Side-chain choices in a minibinder for MraZ

The binder covers a mixed surface on its target, the transcriptional regulator MraZ from Acidaminococcus. Target helices present leucine, valine and phenylalanine side chains, while the neighbouring strands and loops add polar and charged groups. The binder is a 76-residue protein with three helices. All structures and binding outcomes here are computed predictions, with no affinity measurements behind them.

Target sequence: MGIAAMLMGEYEHSVDAKGRLFVPAKLRSELGKTFVITKGVDGCIDVYPMDAWDRLQQSFAQQTLPKKKARDVSRFLFGNSMEVEPDKQGRILLPQTLRKFAQIEGLATIIGTGTKAEIWDTKRYEAYSSEVESDVAAIVEDLEI

Starting binder sequence: SERERQEATAEALIAYDLFRRYFYEFYADSDDPEDRAFLERLKKKTKAALRAALKDPDLPEDVRAFLKKNLAWLNQ

The predicted pose of the binder on its target:
Amino acid sequence: MGIAAMLMGEYEHSVDAKGRLFVPAKLRSELGKTFVITKGVDGCIDVYPMDAWDRLQQSFAQQTLPKKKARDVSRFLFGNSMEVEPDKQGRILLPQTLRKFAQIEGLATIIGTGTKAEIWDTKRYEAYSSEVESDVAAIVEDLEI
Amino acid sequence: SERERQEATAEALIAYDLFRRYFYEFYADSDDPEDRAFLERLKKKTKAALRAALKDPDLPEDVRAFLKKNLAWLNQ
């Protein structure tokens, strides 16, 4: 299914007491049997299909990084990732470290963004989404000028 | 072709993630001229990839909105 699979849509589900989150069947079919979760820079959990993850790693390896921070960048990119597989009920376990990082308390919003998905605390997603929409409007106005 | 358009979208999304998630996070606060020049070159490449992907008239609405959001962040 290569890169042609596009992760799309917005879905809301609760995280249970054990930290499990249902991944909608539409997303599971596009993510594949095994996929990667990691910390997202915006304070969410990033979810990559294996092929998108491989492309990210290859693109990273092709960069000539300034030496001072190359190890720190590599450690962040690869040291915070883990492969997951949904259980028979379609749930993945979100490790406590990732739930704490993303501040997910009860309701999570999963959004497809093309080559990856993102898992957000629903309240934080609503705040983040509102802020970005304001920035886009300002930037579009500047581009017209 | 459709395959070429999907590849352009995927390239733009990956380039944005790599820039923002990894390179920006580690280089944005550096006073080193080499680090700043590297970041600026990569930023320009990333913007170009996003703009190229946004030229696709057949993008799904949510993908188009996300690409626009990413480009807006880079233009701050």

Each trial mutates the best design so far and is compared with it.

1. Problem: Is it correct to say that the variant with F26E and K69F outperforms the starting design? Solution: Incorrect; it is predicted to underperform. Binder F26, in the first helix, rests against target D72, V73 and F76, while binder K69, in the third, meets target V132. The variant cannot be placed reliably on the target. Putting a charge on a largely hydrophobic patch is a plausible cause, but neither mutation is tested alone. Both are dropped.

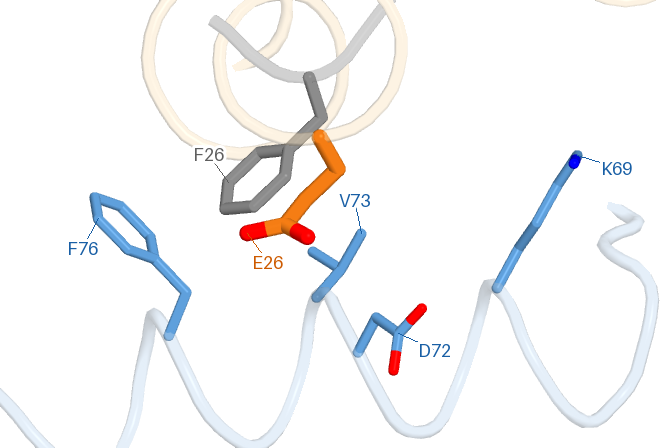
F26E, with the old side chain in gray, the new one in orange, and target K69, D72, V73 and F76 in blue. Dashes in these pictures mark polar contacts in a single prediction; the text follows the consensus of the predictions, so the two can differ.

2. Problem: Which binds more strongly, R21N or the starting design? Solution: The variant is predicted to be stronger. In the first helix, binder R21 forms a salt bridge with target D46, hydrogen-bonds to the backbone of target K39, and touches target V41 and F76. Asparagine keeps only the V41 contact, but binder I14 now reaches target A52, and binder E25 reaches target V41. The shorter side chain may let the helix settle more comfortably. R21N is carried forward.

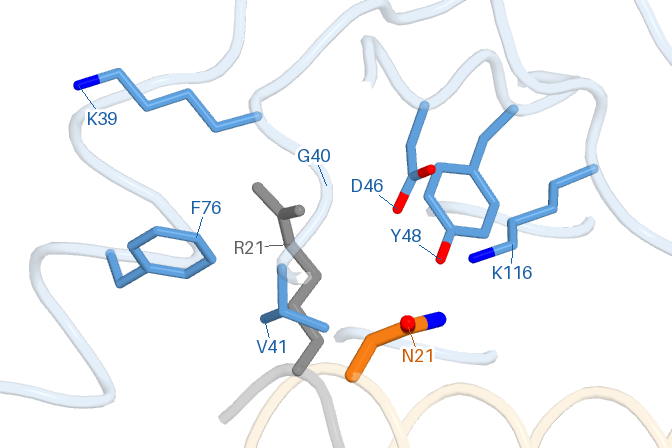
R21N among target K39, V41, D46 and F76.

3. Problem: Does L18Q hurt binding? Solution: Yes, predicted binding suffers greatly. Binder L18, in the first helix, nestles against target L56, S59 and F60. With glutamine, no dependable bound arrangement emerges. A polar amide probably pays a price for leaving water to enter this mostly oily site. Leucine stays.

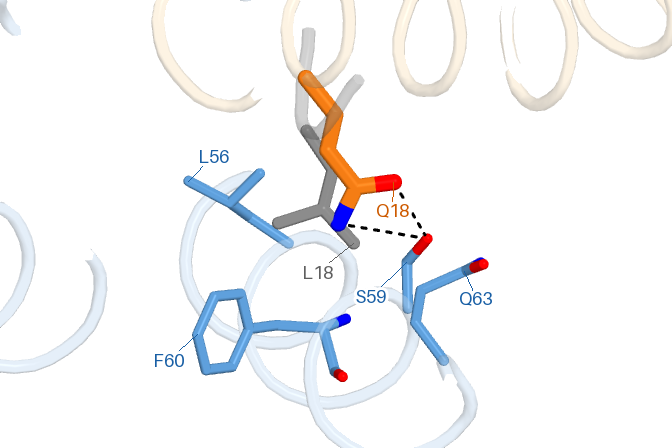
L18Q beside target L56, S59, F60 and Q63.

4. Problem: Is it correct to say that L18Y outperforms the best design so far? Solution: Incorrect; it is predicted to do far worse. Leucine's fit against target L56, S59 and F60 again gives way to an uncertain complex. Tyrosine offers ample nonpolar surface, but is bulkier and ends in a hydroxyl. Together with the glutamine result, this suggests that the site needs both leucine's size and its hydrophobicity. L18Y is discarded.

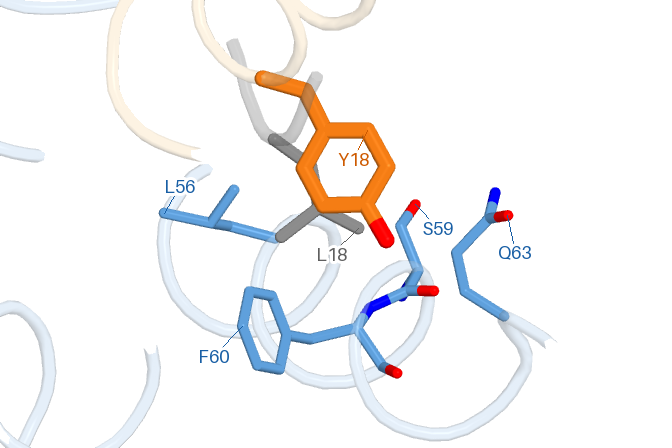
L18Y beside target L56, S59, F60 and Q63.

5. Problem: Which binds more strongly, Q6R or the best design so far? Solution: Neither; they look equivalent in the prediction. Near the start of the first helix, binder Q6 touches target I3, whereas arginine touches target A4. Trading one neighbour for the next on the target's N-terminal segment seems to matter little. Glutamine is retained.

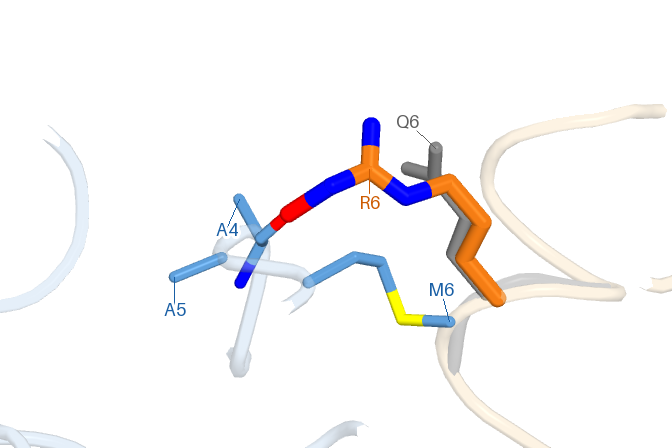
Q6R near target A4, A5 and M6, with the old binder laid onto the new pose.

6. Problem: Does A10I hurt binding? Solution: No, it is predicted to help. Binder A10, in the first helix, only grazes target T115. Isoleucine sits against that threonine and extends to target M1, M6 and R55. The larger hydrophobic side chain appears to fill space that alanine leaves empty. A10I is kept, despite the loss of a salt bridge between binder D35 and target K69.

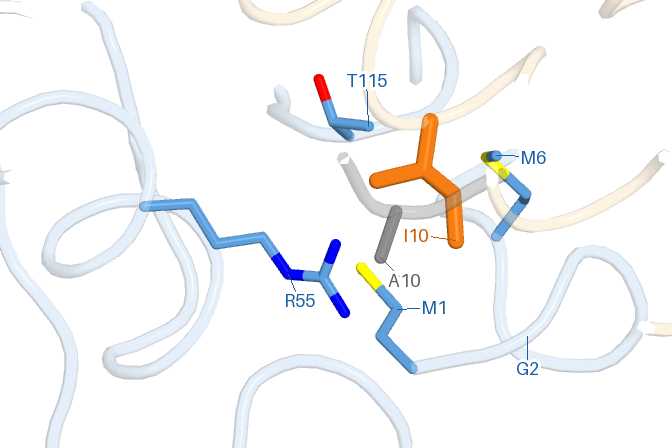
A10I among target M1, M6, R55 and T115.

7. Problem: Is it correct to say that F38N outperforms the best design so far? Solution: Incorrect; its computed binding is much poorer. From the second helix, binder F38 leans on P66 in a target loop, and the asparagine variant finds no convincing placement. Aromatic rings pair well with proline, and a small amide probably cannot supply the same surface. Phenylalanine remains.

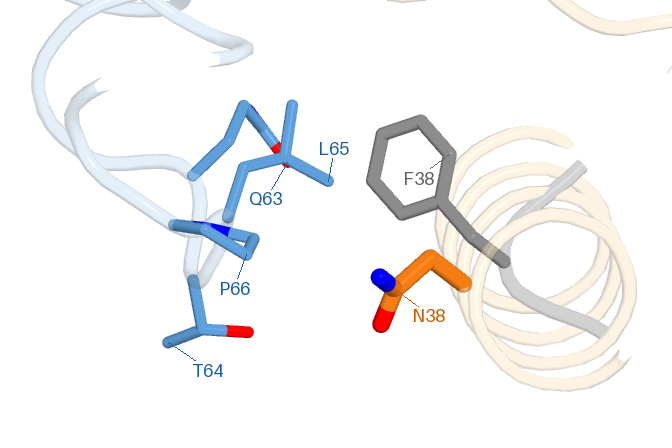
F38N next to target Q63, T64, L65 and P66.

8. Problem: Which binds more strongly, N21W or the best design so far? Solution: The best design so far is predicted to bind more strongly. By now binder N21 lies against target V41 and hydrogen-bonds to its backbone and to target D46. Tryptophan touches target V41 and D42 but makes neither bond. As with arginine, a large side chain seems to fit this spot less well. Asparagine stays.

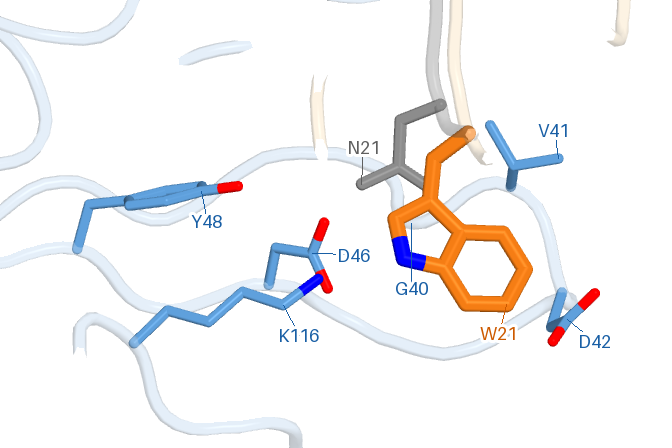
N21W among target V41, D42, D46 and Y48.

9. Problem: Does F66Q hurt binding? Solution: No, modelled binding improves. Binder F66, in the third helix, contacts target G112 and T113. Glutamine retains only T113, while binder D62 gains a contact with target M8. A polar side chain may be more at home beside threonine, though the contacts alone do not explain the gain. F66Q is carried forward.

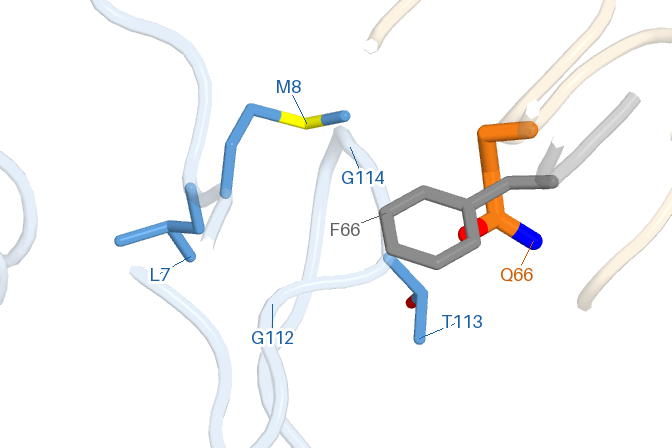
F66Q near target M8, G112 and T113.

10. Problem: Is it correct to say that the variant with N21S and D62G outperforms the best design so far? Solution: Incorrect; predicted performance is on par. Serine gives up the hydrogen bond from binder N21 to target D46 and only skims target V41, D46 and F76. In the third helix, glycine loses most of the contact between binder D62 and target M8. Binder D35 also leaves target P66. These contacts may be dispensable, or the mutations may offset each other. The pair is not adopted.

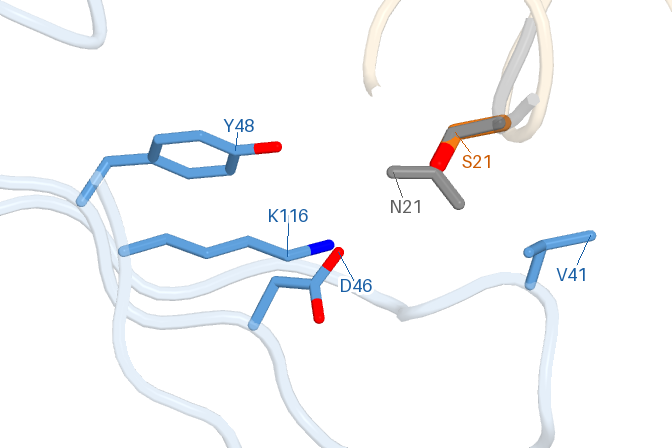
N21S among target V41, D46, Y48 and K116.

11. Problem: Which binds more strongly, L13V or the best design so far? Solution: The best design so far, by a wide predicted margin. Binder L13, in the first helix, spans target M6, G114 and T115, whereas valine reaches only T115. Other contacts shift: binder D17 gains a hydrogen bond to target Y48, for example, and binder I14 loses target R55. Valine is probably too short here, and its branching near the backbone also suits a helix less well. Leucine is retained.

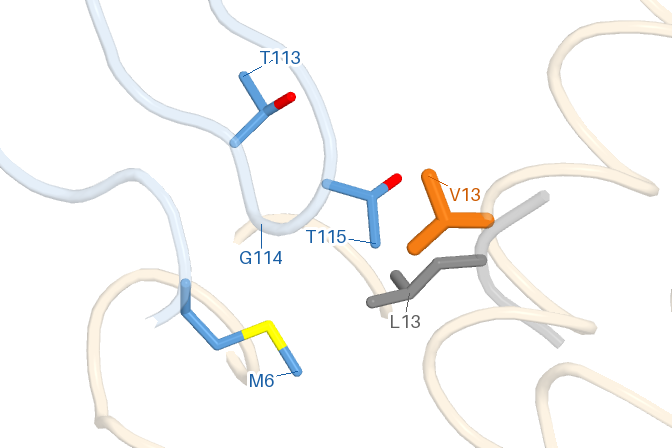
L13V beside target M6, T113, G114 and T115.

12. Problem: Does combining D62G with N75S hurt binding? Solution: No, the pair is predicted to help. Glycine again nearly lets go of target M8, but binder P60 now meets that methionine. At the end of the third helix, binder N75 merely brushes target I139, while serine settles against target L143. D62G has appeared with a different partner, yet neither mutation is isolated, so the credit belongs to the pair. Both are kept.

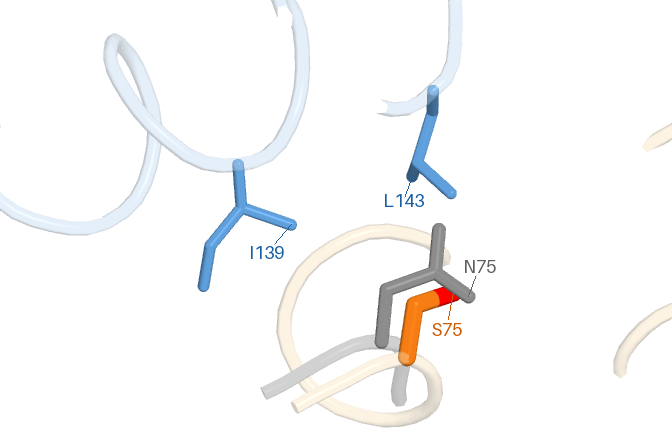
N75S near target I139 and L143.

13. Problem: Is it correct to say that R51I outperforms the best design so far? Solution: Incorrect; the two are computed to be about level. Binder R51, in the second helix, scarcely reaches target L143, and isoleucine makes only glancing contact with target I145. The position seems too peripheral for added hydrophobicity to count. Arginine stays.

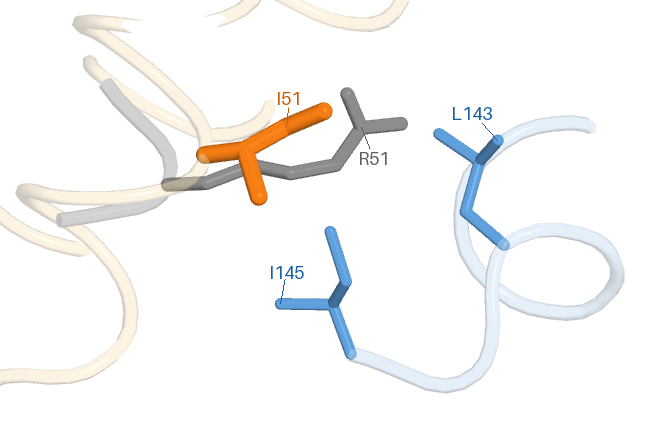
R51I near target L143 and I145.

14. Problem: Which binds more strongly, D35V or the best design so far? Solution: Neither has a predicted edge. Binder D35, in the second helix, lies at the fringe of target P66 and K69, and valine makes fuller contact with that lysine. Gains elsewhere, such as binder Y22 against target V73, come with losses, including the hydrogen bonds from binder N21 and Y27 to the target backbone. The changes may simply cancel. D35V is left out.

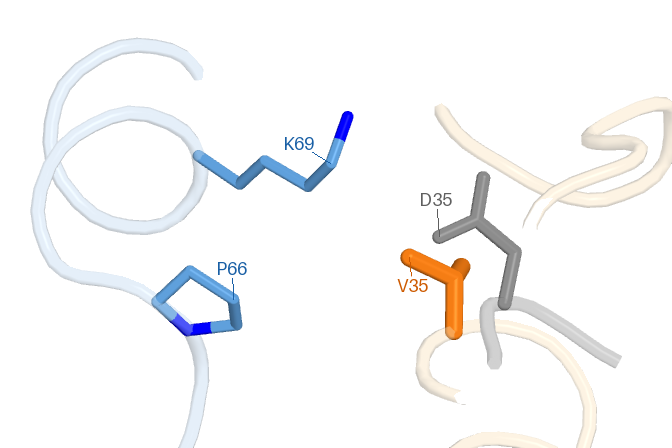
D35V next to target P66 and K69.

15. Problem: Does R20Y hurt binding? Solution: Yes, it is expected to weaken binding. Binder R20, in the first helix, lies along target V41 and forms a salt bridge with target D42. Tyrosine touches both and hydrogen-bonds to D42, but a neutral hydroxyl seems a poor substitute for a positive charge. Binder N21 also loses its bond to the backbone of target V41, and binder P60 leaves target M8. Arginine is retained.

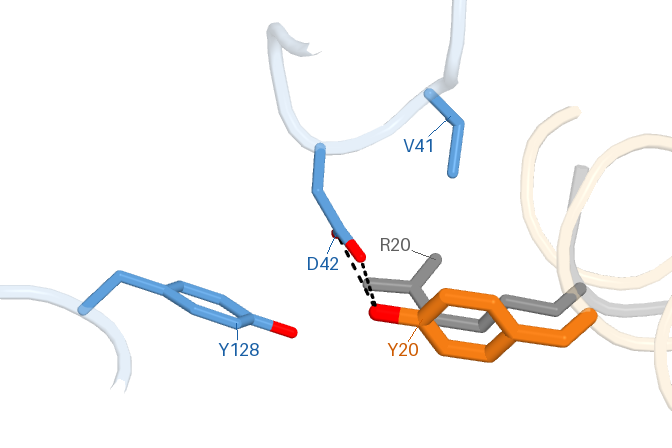
R20Y beside target V41, D42 and Y128.

16. Problem: Is it correct to say that E25P outperforms the best design so far? Solution: Correct; it is predicted to do better. Late in the binder's first helix, glutamate and proline both rest on target V41. Elsewhere, binder D17 gains a hydrogen bond to target T115, and binder P60 parts from target M8. Proline usually disturbs helices, but here it may favor a useful local shape; the contacts leave the cause unclear. E25P is carried forward.

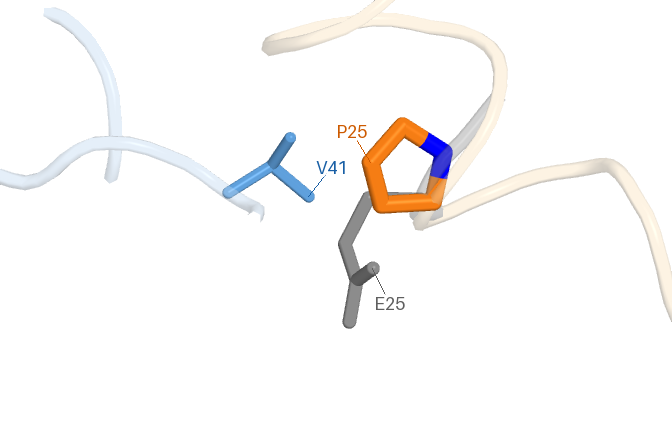
E25P next to target V41.

17. Problem: Which binds more strongly, R20N or the best design so far? Solution: The best design so far is modelled as the stronger binder. Asparagine hardly reaches target V41 and D42, so arginine's packing and salt bridge are lost, as is the bond from binder N21 to the backbone of target V41. Taken with the tyrosine result, this suggests a need for both reach and positive charge. Arginine stays.

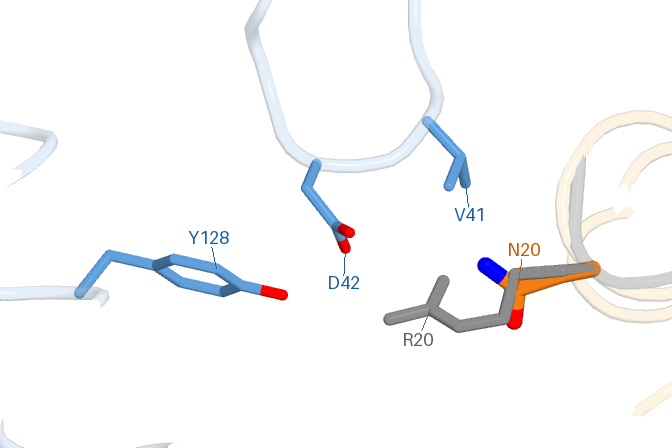
R20N beside target V41, D42 and Y128.

The best design overall is the one from trial 16, which carries A10I, R21N, E25P, D62G, F66Q and N75S. It is predicted to bind far better than the starting design, and its interface is modelled with confidence.

Final binder sequence: SERERQEATIEALIAYDLFRNYFYPFYADSDDPEDRAFLERLKKKTKAALRAALKDPDLPEGVRAQLKKNLAWLSQ

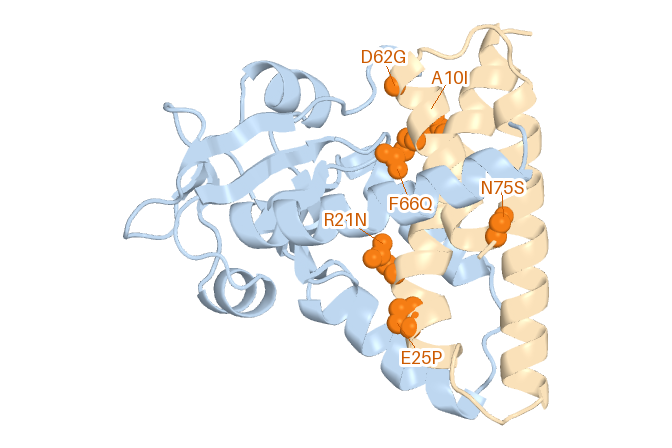
The whole final complex, with the target in pale blue, the binder in pale orange, and the side chains that differ from the start as orange spheres.

The predictions favor a binder whose first helix carries most of the interface with well-fitted hydrophobic side chains. They prefer isoleucine at binder position 10 against target M1, M6 and R55, leucine at 13 against target M6 and T115, and leucine at 18 against target L56 and F60. Binder Y22, F23, F26 and Y27 spread aromatic rings over the surface around target V73 and F76, although none is tested alone. From the second helix, binder F38 adds a ring against target L65 and P66.

On the polar side, the predictions favor arginine at binder position 20, paired with target D42, and a compact residue such as asparagine at 21, beside target V41. They also prefer proline at binder position 25, glutamine at 66, and glycine at 62 together with serine at 75. Binder positions 6, 35 and 51 appear indifferent to the substitutions tried. The binder changes most strongly disfavored are shortening L13, making L18 polar or bulkier, and replacing F38 with a small amide, followed by removing the charge at 20 or crowding position 21.